Shaping a nanobody against a Mut7-C domain protein

A tryptophan on a beta strand was the landmark of this site on the ubiquitin Mut7-C domain-containing protein from Betaproteobacteria. It shared the surface with leucines, a lysine, a histidine and a tail of small, mostly nonpolar residues.

Target sequence: MRTVPTASPVPPDPAPGQVAHITLKLMATLTDYLPPPRQGHQIGLDLPAGTTIQDVVERFRLPWQLVHLVLVDGVYIYPDQRDIRALRDGETLAIWPPVAGG

Starting nanobody: EVQLLESGGGEVQPGGSLRLSCAASGFTSSISIDSWYRQAPGKQREWVSTIDFDGDTDYAESVKGRFTISRDNAKNTLYLQMSSLRAEDTAVYYCAKLVLTLRGGGYDPGGQYWGQGTLVTVKP

Predicted structure:
């Protein structure tokens, strides 16, 4: 589930302790890393403000070899951006492994 | 060489429907993750919907149940069927294509491309 950021003005970075609601989708063999309860290959997450993509990868102990395609709201995130890209309220983080999933 | 061209925008009354099209040309790979975005005047661009290479779809909460993304691979065309339109849906709508290339045991990103936009106006 995803919400659009407030249309005007540009929102400030959240204060420490604020929470972002995101959807995490782990595709193909990565689905096995989702704890119950889950809905197919996804779960909702409450994350502290400032949590990065890399922080989520580490939280779920995803093997680095399997973290291949990484998209936030349909936009590809290059590997060198993943440890600095903070997730925002309403975003969907989707990760695929190198093997084509179905 | 490669091009995405949106069409189907126009004026519509509240509660009305429109179907947007995004024709892709010049692409050598048919494997992609495709999305729609929109930008209202004076606002940041916002994500609307995505369809991945397996056909799985996602929608922004503000459009769930009203908009449907689909793709016709034979025509290299992405669609957005919009219904129950509201004034807040007024925006320039953009399609985007993340092209994928099969490498090793999976798909690598081969580039992300954007169209020029088509205007949708929902009358007050």
């Amino acid at each position: 589930m995803r919400t659009v950021p407030t249309a005007s003005p540009v929102p400030p970075d959240p204060a420490p302790g604020q929470v972002a609601h995101i959807t995490l989708k782990l595709m193909a063999t990565l689905t096995d890393y989702l704890p119950p309860p889950r809905q197919g290959h996804q779960i909702g997450l409450d994350l502290p403000a400032g949590t990065t993509i890399q922080d989520v990868v580490e939280r779920f102990r995803l093997p680095w070899q399997l973290v291949h395609l990484v998209l936030v709201d349909g936009v590809y995130i290059y590997p060198d951006q993943r440890d600095i890209r903070a997730l925002r309220d309403g975003e969907t983080l989707a990760i695929w492994p190198p093997v084509a999933g179905g | 060489e490669v091009q995405l061209l949106e069409s189907g925008g126009g004026e519509v009354q509240p509660g009305g429907s429109l179907r947007l099209s995004c024709a892709a040309s010049g692409f050598t790979s048919s494997i992609s993750i495709d999305s729609w975005y929109r930008q209202a005047p004076g606002k940041q661009r916002e994500w609307v919907s995505t369809i991945d290479f397996d056909g799985d779809t996602d929608y922004a909460e503000s459009v769930k149940g009203r908009f449907t993304i689909s793709r016709d691979n034979a025509k290299n065309t992405l669609y957005l069927q919009m219904s129950s339109l509201r004034a807040e849906d007024t925006a320039v709508y953009y399609c985007a294509k993340l092209v994928l290339t099969l490498r090793g045991g999976g798909y690598d990103p081969g580039g992300q491309y954007w169209g020029q936009g088509t205007l949708v106006t929902v009358k007050p």

Every structure and binding outcome here was predicted by computer, and none was measured. Residues are numbered sequentially along each chain, without an antibody numbering scheme.

In the starting nanobody, which was the first working design, Ile33, Asp52 and Phe53 gathered around that tryptophan, the target's Trp96. Framework residues met the target's Asp73, while CDR3 covered its His68, Leu69, Leu71 and Tyr76.

Leu98Ile + Leu100Trp, in CDR3, made a far poorer predicted binder. The nanobody's Leu98 had rested on target Leu71 and Tyr76, and its Leu100 on target Leu69. The variant could not be placed reliably, perhaps because the new shapes did not fit this hydrophobic patch.

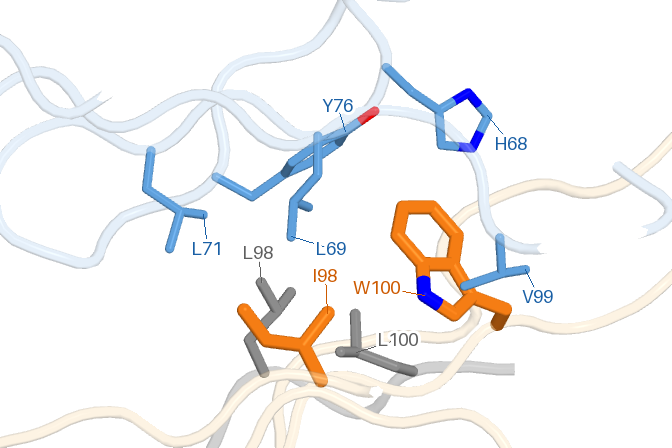
Leu98Ile and Leu100Trp are shown near target Leu69, Leu71 and Tyr76, with old side chains gray, new ones orange and target residues blue. Dashes in these pictures mark polar contacts in a single prediction; the discussion ignores those that don't recur across predictions.

Leu100Trp + Gly105Leu + Gly106Asp + Tyr107Arg, all in CDR3, was expected to hurt badly. The glycines had brushed the target's tail at Pro98 and Val99, and the backbone of Tyr107 had hydrogen-bonded to target His68. No dependable complex emerged to separate the effects of added bulk and charge.

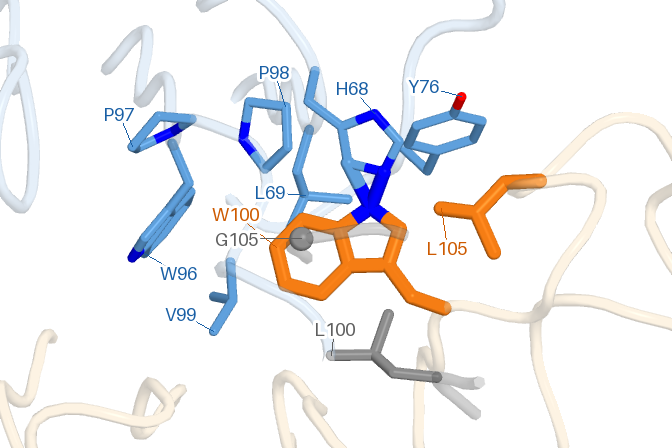
Leu100Trp and Gly105Leu appear with target Leu69, Pro98 and Val99.

Asp54Thr, in CDR2, was predicted to be neutral and was not kept. Neither side chain held a steady contact with the target, although the nanobody shifted and its Tyr37 gained a hydrogen bond to the backbone of target Val75.

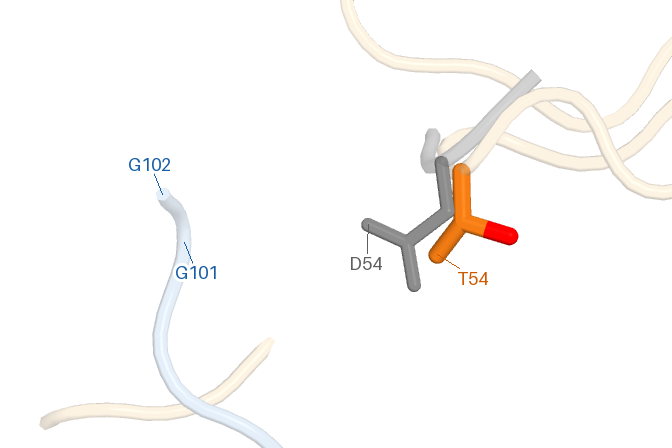
Asp54Thr is shown with target Gly101 and Gly102.

Asp58Thr + Asp108Asn gave a better predicted binder and became the working design. In CDR2, position 58 traded a salt bridge with target Lys25 for a hydrogen bond and added packing against target Thr92, a pairing that suits threonine's hydroxyl and methyl groups. In CDR3, position 108 went from hydrogen-bonding target His68 to grazing it. Both mutations removed a negative charge, and either could have supplied the gain.

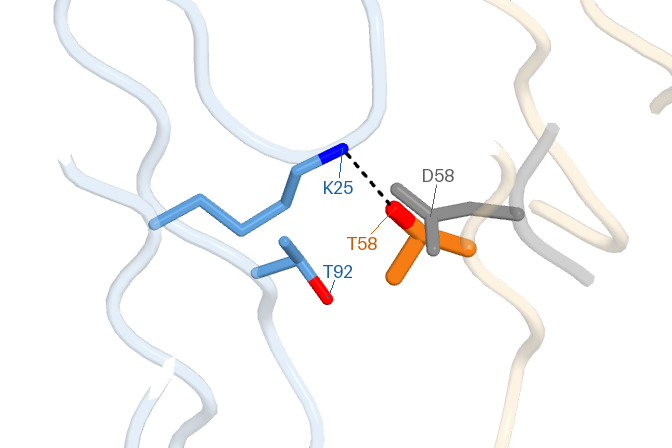
Asp58Thr is shown with target Lys25 and Thr92.

Thr58Trp + Asn108Tyr left predicted binding about the same and was set aside. The tryptophan lay against target Lys25, Thr92 and Trp96 but gave up the hydrogen bond, while the tyrosine leaned on target His68. The extra packing may simply have offset the lost polar contact.

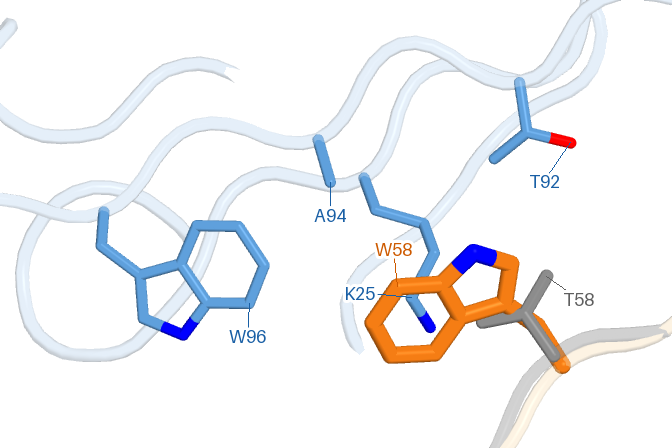
Thr58Trp appears with target Lys25, Thr92 and Trp96, the old binder overlaid on the new pose.

Ile33Asp + Phe53Leu + Leu98Ile + Gly105Leu, spanning all three CDRs, was predicted to be strongly deleterious. Ile33 had touched target Leu71 and Trp96, and Gly105 had by now formed backbone hydrogen bonds with target Val99 and Ala100. Putting a charge against hydrophobic residues was one plausible cost, but the variant had no trustworthy placement to inspect.

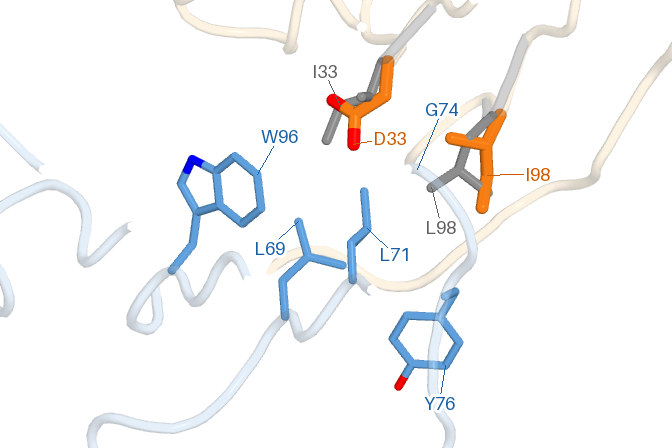
Ile33Asp and Leu98Ile are overlaid on the earlier pose near target Leu71, Tyr76 and Trp96.

Leu98Trp alone produced a much poorer predicted binder. The leucine had nestled against target Leu71, and with tryptophan there the nanobody found no convincing fit. The large ring probably needed more room than this spot offered.

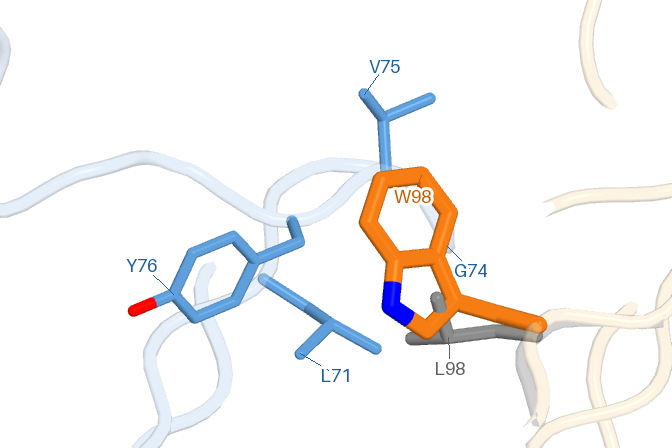
Leu98Trp is overlaid on the earlier pose beside target Leu71 and Tyr76.

Gly106Tyr, in CDR3, was expected to help, and it joined the working design. Where glycine had only skimmed the target, tyrosine packed against Pro98, Val99 and Ala100, plausibly giving that nonpolar tail a surface to lie on. The nanobody's Phe53 also reached target Val99, while its Leu102 and Gly105 moved contacts from Val99 to target Gly101.

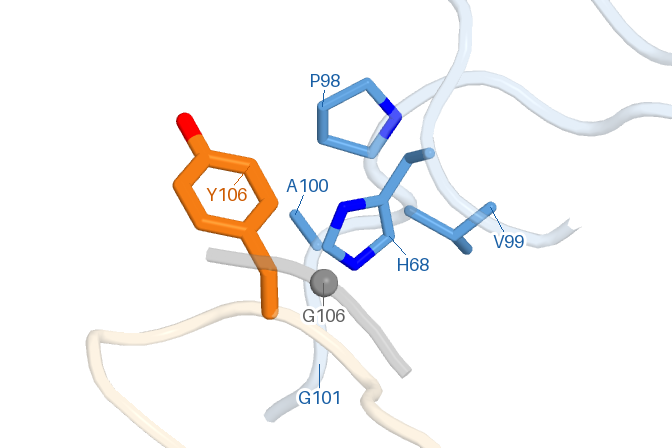
Gly106Tyr is shown with target Pro98, Val99 and Ala100.

Ser35Thr + Leu102Val + Tyr107Phe + Pro109Glu, in CDR1 and CDR3, yielded a far poorer predicted binder. The nanobody's Leu102 and Tyr107 had held the target's tail, and its Pro109 had sat against target Tyr76. Replacing a rigid proline with a charged, flexible residue may have unsettled the loop, though without a reliable complex the cause stayed open.

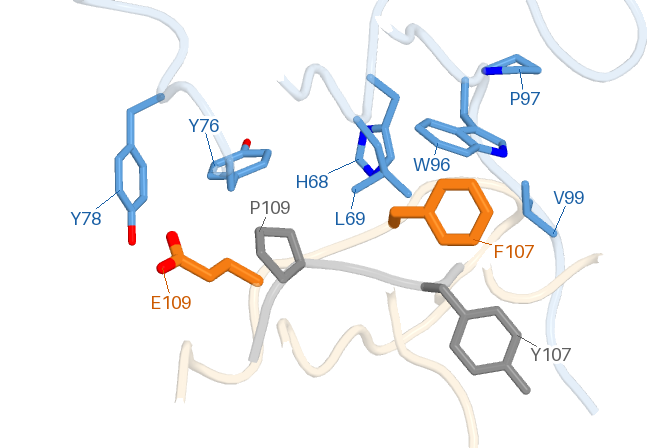
Tyr107Phe and Pro109Glu are overlaid on the earlier pose near target His68, Tyr76 and Val99.

Ser29Tyr + Ile31Asn + Tyr107Leu + Gly110Val was predicted to be beneficial, and all four were carried forward. In CDR3, Leu107 kept the backbone hydrogen bonds to target His68 and Val99, while packing against target Ala100 passed to the nanobody's Leu102. In CDR1, Asn31 came just within reach of target Gly101 and Gly102. Positions 29 and 110 made no lasting contact before or after, and the contacts did not clearly explain the gain.

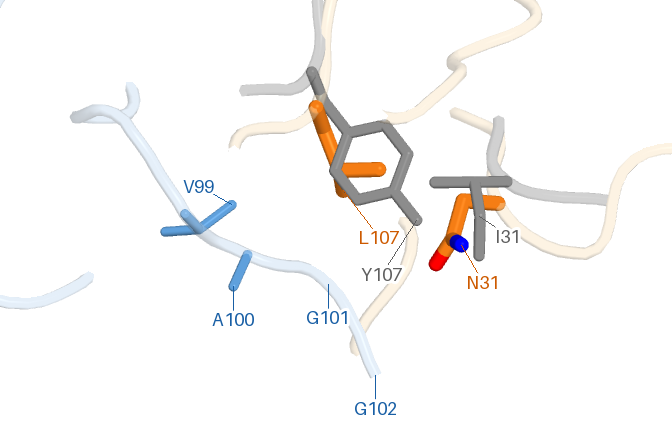
Tyr107Leu and Ile31Asn appear with target Val99 through Gly102, the old binder overlaid on the new pose.

Gly105Phe, in CDR3, was expected to hurt severely. Like the glycine, the ring only grazed the target's tail, while the nanobody's Leu98 lost target Leu71 and its Leu102 lost target Ala100. The loop may have depended on glycine's small size or backbone freedom to position its other residues.

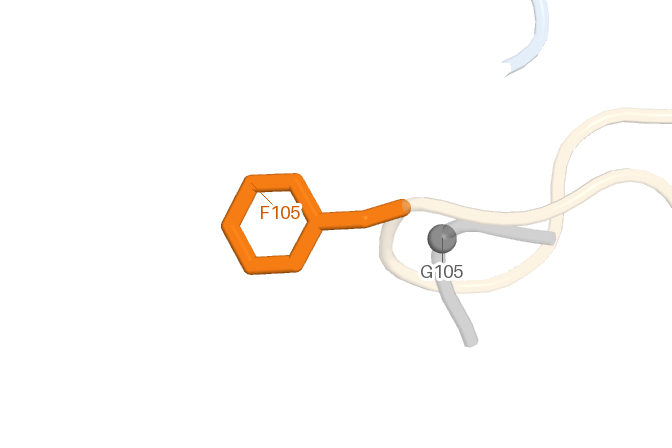
Gly105Phe is shown with no target residue close enough to draw.

Leu98Ile + Tyr106Gly + Leu107Phe + Asn108Asp was a much poorer predicted binder. Positions 98 and 108 kept their partners. Position 106 exchanged its packing on the tail for a backbone hydrogen bond to target Pro98, and position 107 lost both its backbone bond and its packing with target Val99. A looser hold on the tail was a likely cause.

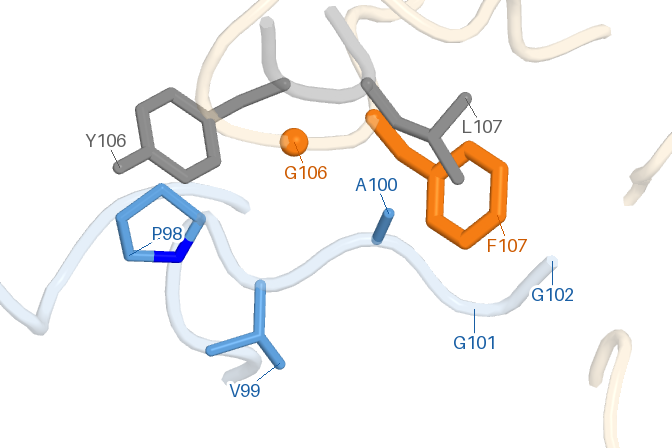
Leu107Phe and Tyr106Gly are shown with target Pro98 through Gly102.

Asp56Ser + Thr58Ser + Arg103Ser + Tyr106Leu was predicted to be highly deleterious. In CDR2, Asp56 had formed a salt bridge with target Lys25 and packed against target Met27, whereas serine managed only a faint touch on Met27. Positions 58 and 106 kept their contacts, and 103 still had no steady one. The nanobody also shifted, and its Asp52 lost a hydrogen bond to target Trp96, so the CDR2 losses may have contributed.

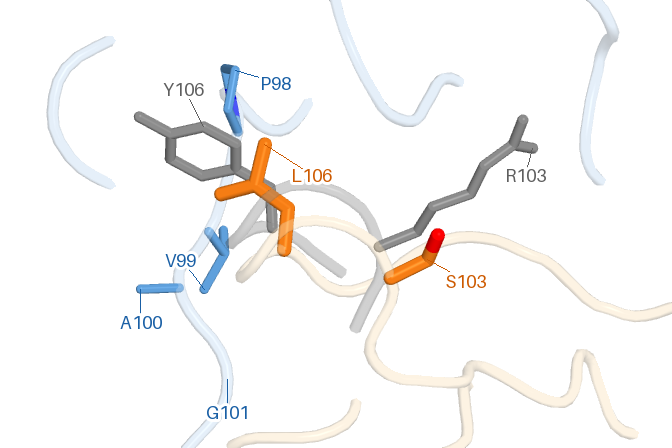
Tyr106Leu and Arg103Ser appear with target Pro98 through Gly101.

Tyr106Thr was predicted to be neutral, so tyrosine stayed. Threonine covered the same target residues, Pro98 and Val99, suggesting that an aromatic ring was not essential here.

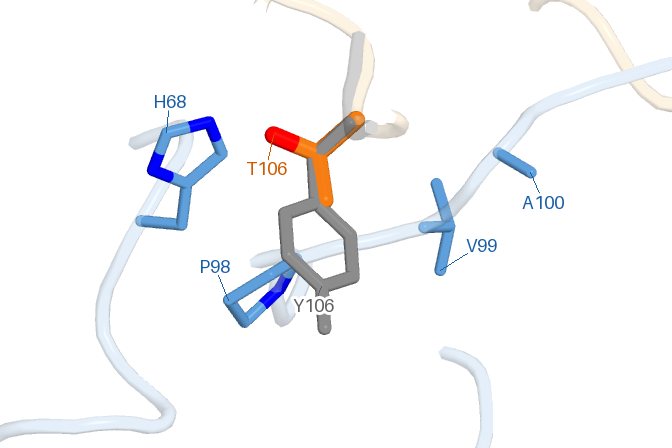
Tyr106Thr is shown with target Pro98, Val99 and Ala100.

With Thr58Ser + Tyr106Leu + Leu107Phe + Asn108Gln, the nanobody became a far poorer predicted binder. Ser58 lost the hydrogen bond to target Lys25, and Gln108 the one to target His68. Positions 106 and 107 still held the tail, and the nanobody's Asp56 gained contact with target His41, but the lost polar bonds may have counted for more.

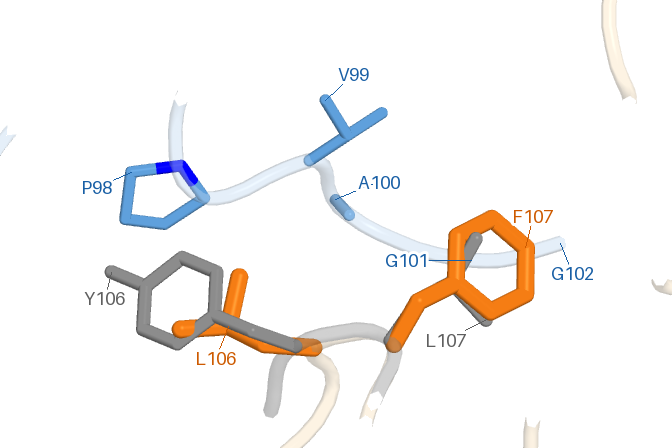
Leu107Phe and Tyr106Leu appear with target Pro98 through Gly102.

Tyr106Leu by itself was expected to hurt, though less than the combinations containing it. Leucine still lay against target Pro98 and Val99, while the nanobody's Leu102 moved from target Ala100 to Gly101. These contacts did not explain the decline. Tyrosine and threonine both carry a hydroxyl, so some polarity may have suited this position.

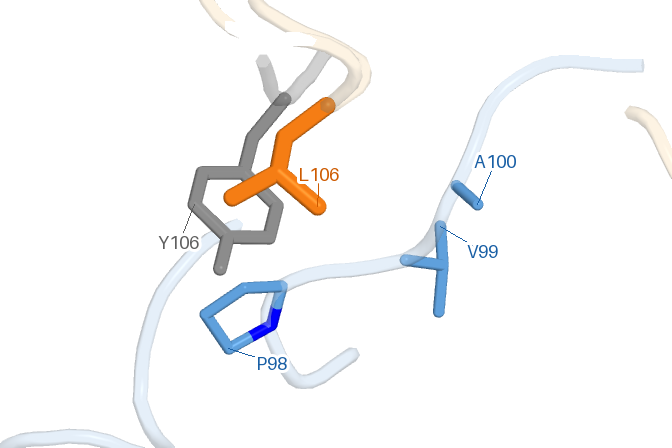
Tyr106Leu is shown with target Pro98, Val99 and Ala100.

The best design overall carried Ser29Tyr + Ile31Asn + Asp58Thr + Gly106Tyr + Tyr107Leu + Asp108Asn + Gly110Val. It was a far better predicted binder than the start, with a confidently modelled interface.

Final nanobody: EVQLLESGGGEVQPGGSLRLSCAASGFTYSNSIDSWYRQAPGKQREWVSTIDFDGDTTYAESVKGRFTISRDNAKNTLYLQMSSLRAEDTAVYYCAKLVLTLRGGYLNPVGQYWGQGTLVTVKP

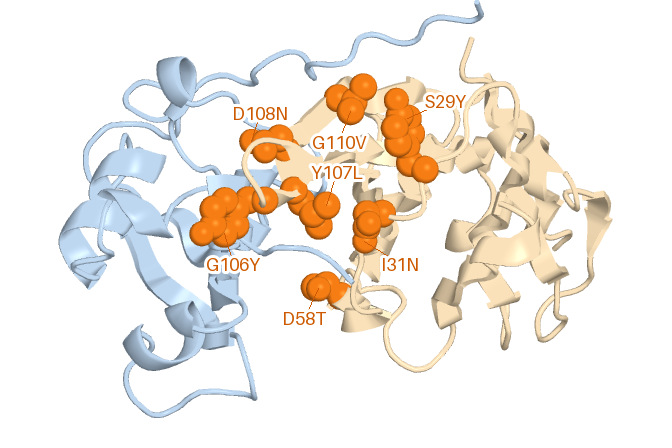
The whole final complex shows the target in pale blue and the nanobody in pale orange, with side chains that differ from the start as orange spheres.

The predictions favored a binder that covered the target's hydrophobic strands, with Ile33 and Phe53 on target Trp96, and Leu98, Leu100 and Pro109 across target Leu69, Leu71 and Tyr76. Around these they favored polar partners: Asp52 for target Trp96, Asp56 and Thr58 for target Lys25, and Asn108 for target His68, although aromatics at 58 and 108 were tolerated together. The target's tail was best served by glycine at binder position 105, tyrosine or threonine at 106, and backbone hydrogen bonding from Leu107.

The clearest things they disfavored were tryptophan at 98, phenylalanine at 105 and, less sharply, leucine at 106. New charges at hydrophobic contacts and lost bonds to target Lys25 also accompanied poorer predicted binding, but only in variants with several mutations, so those warnings were less certain.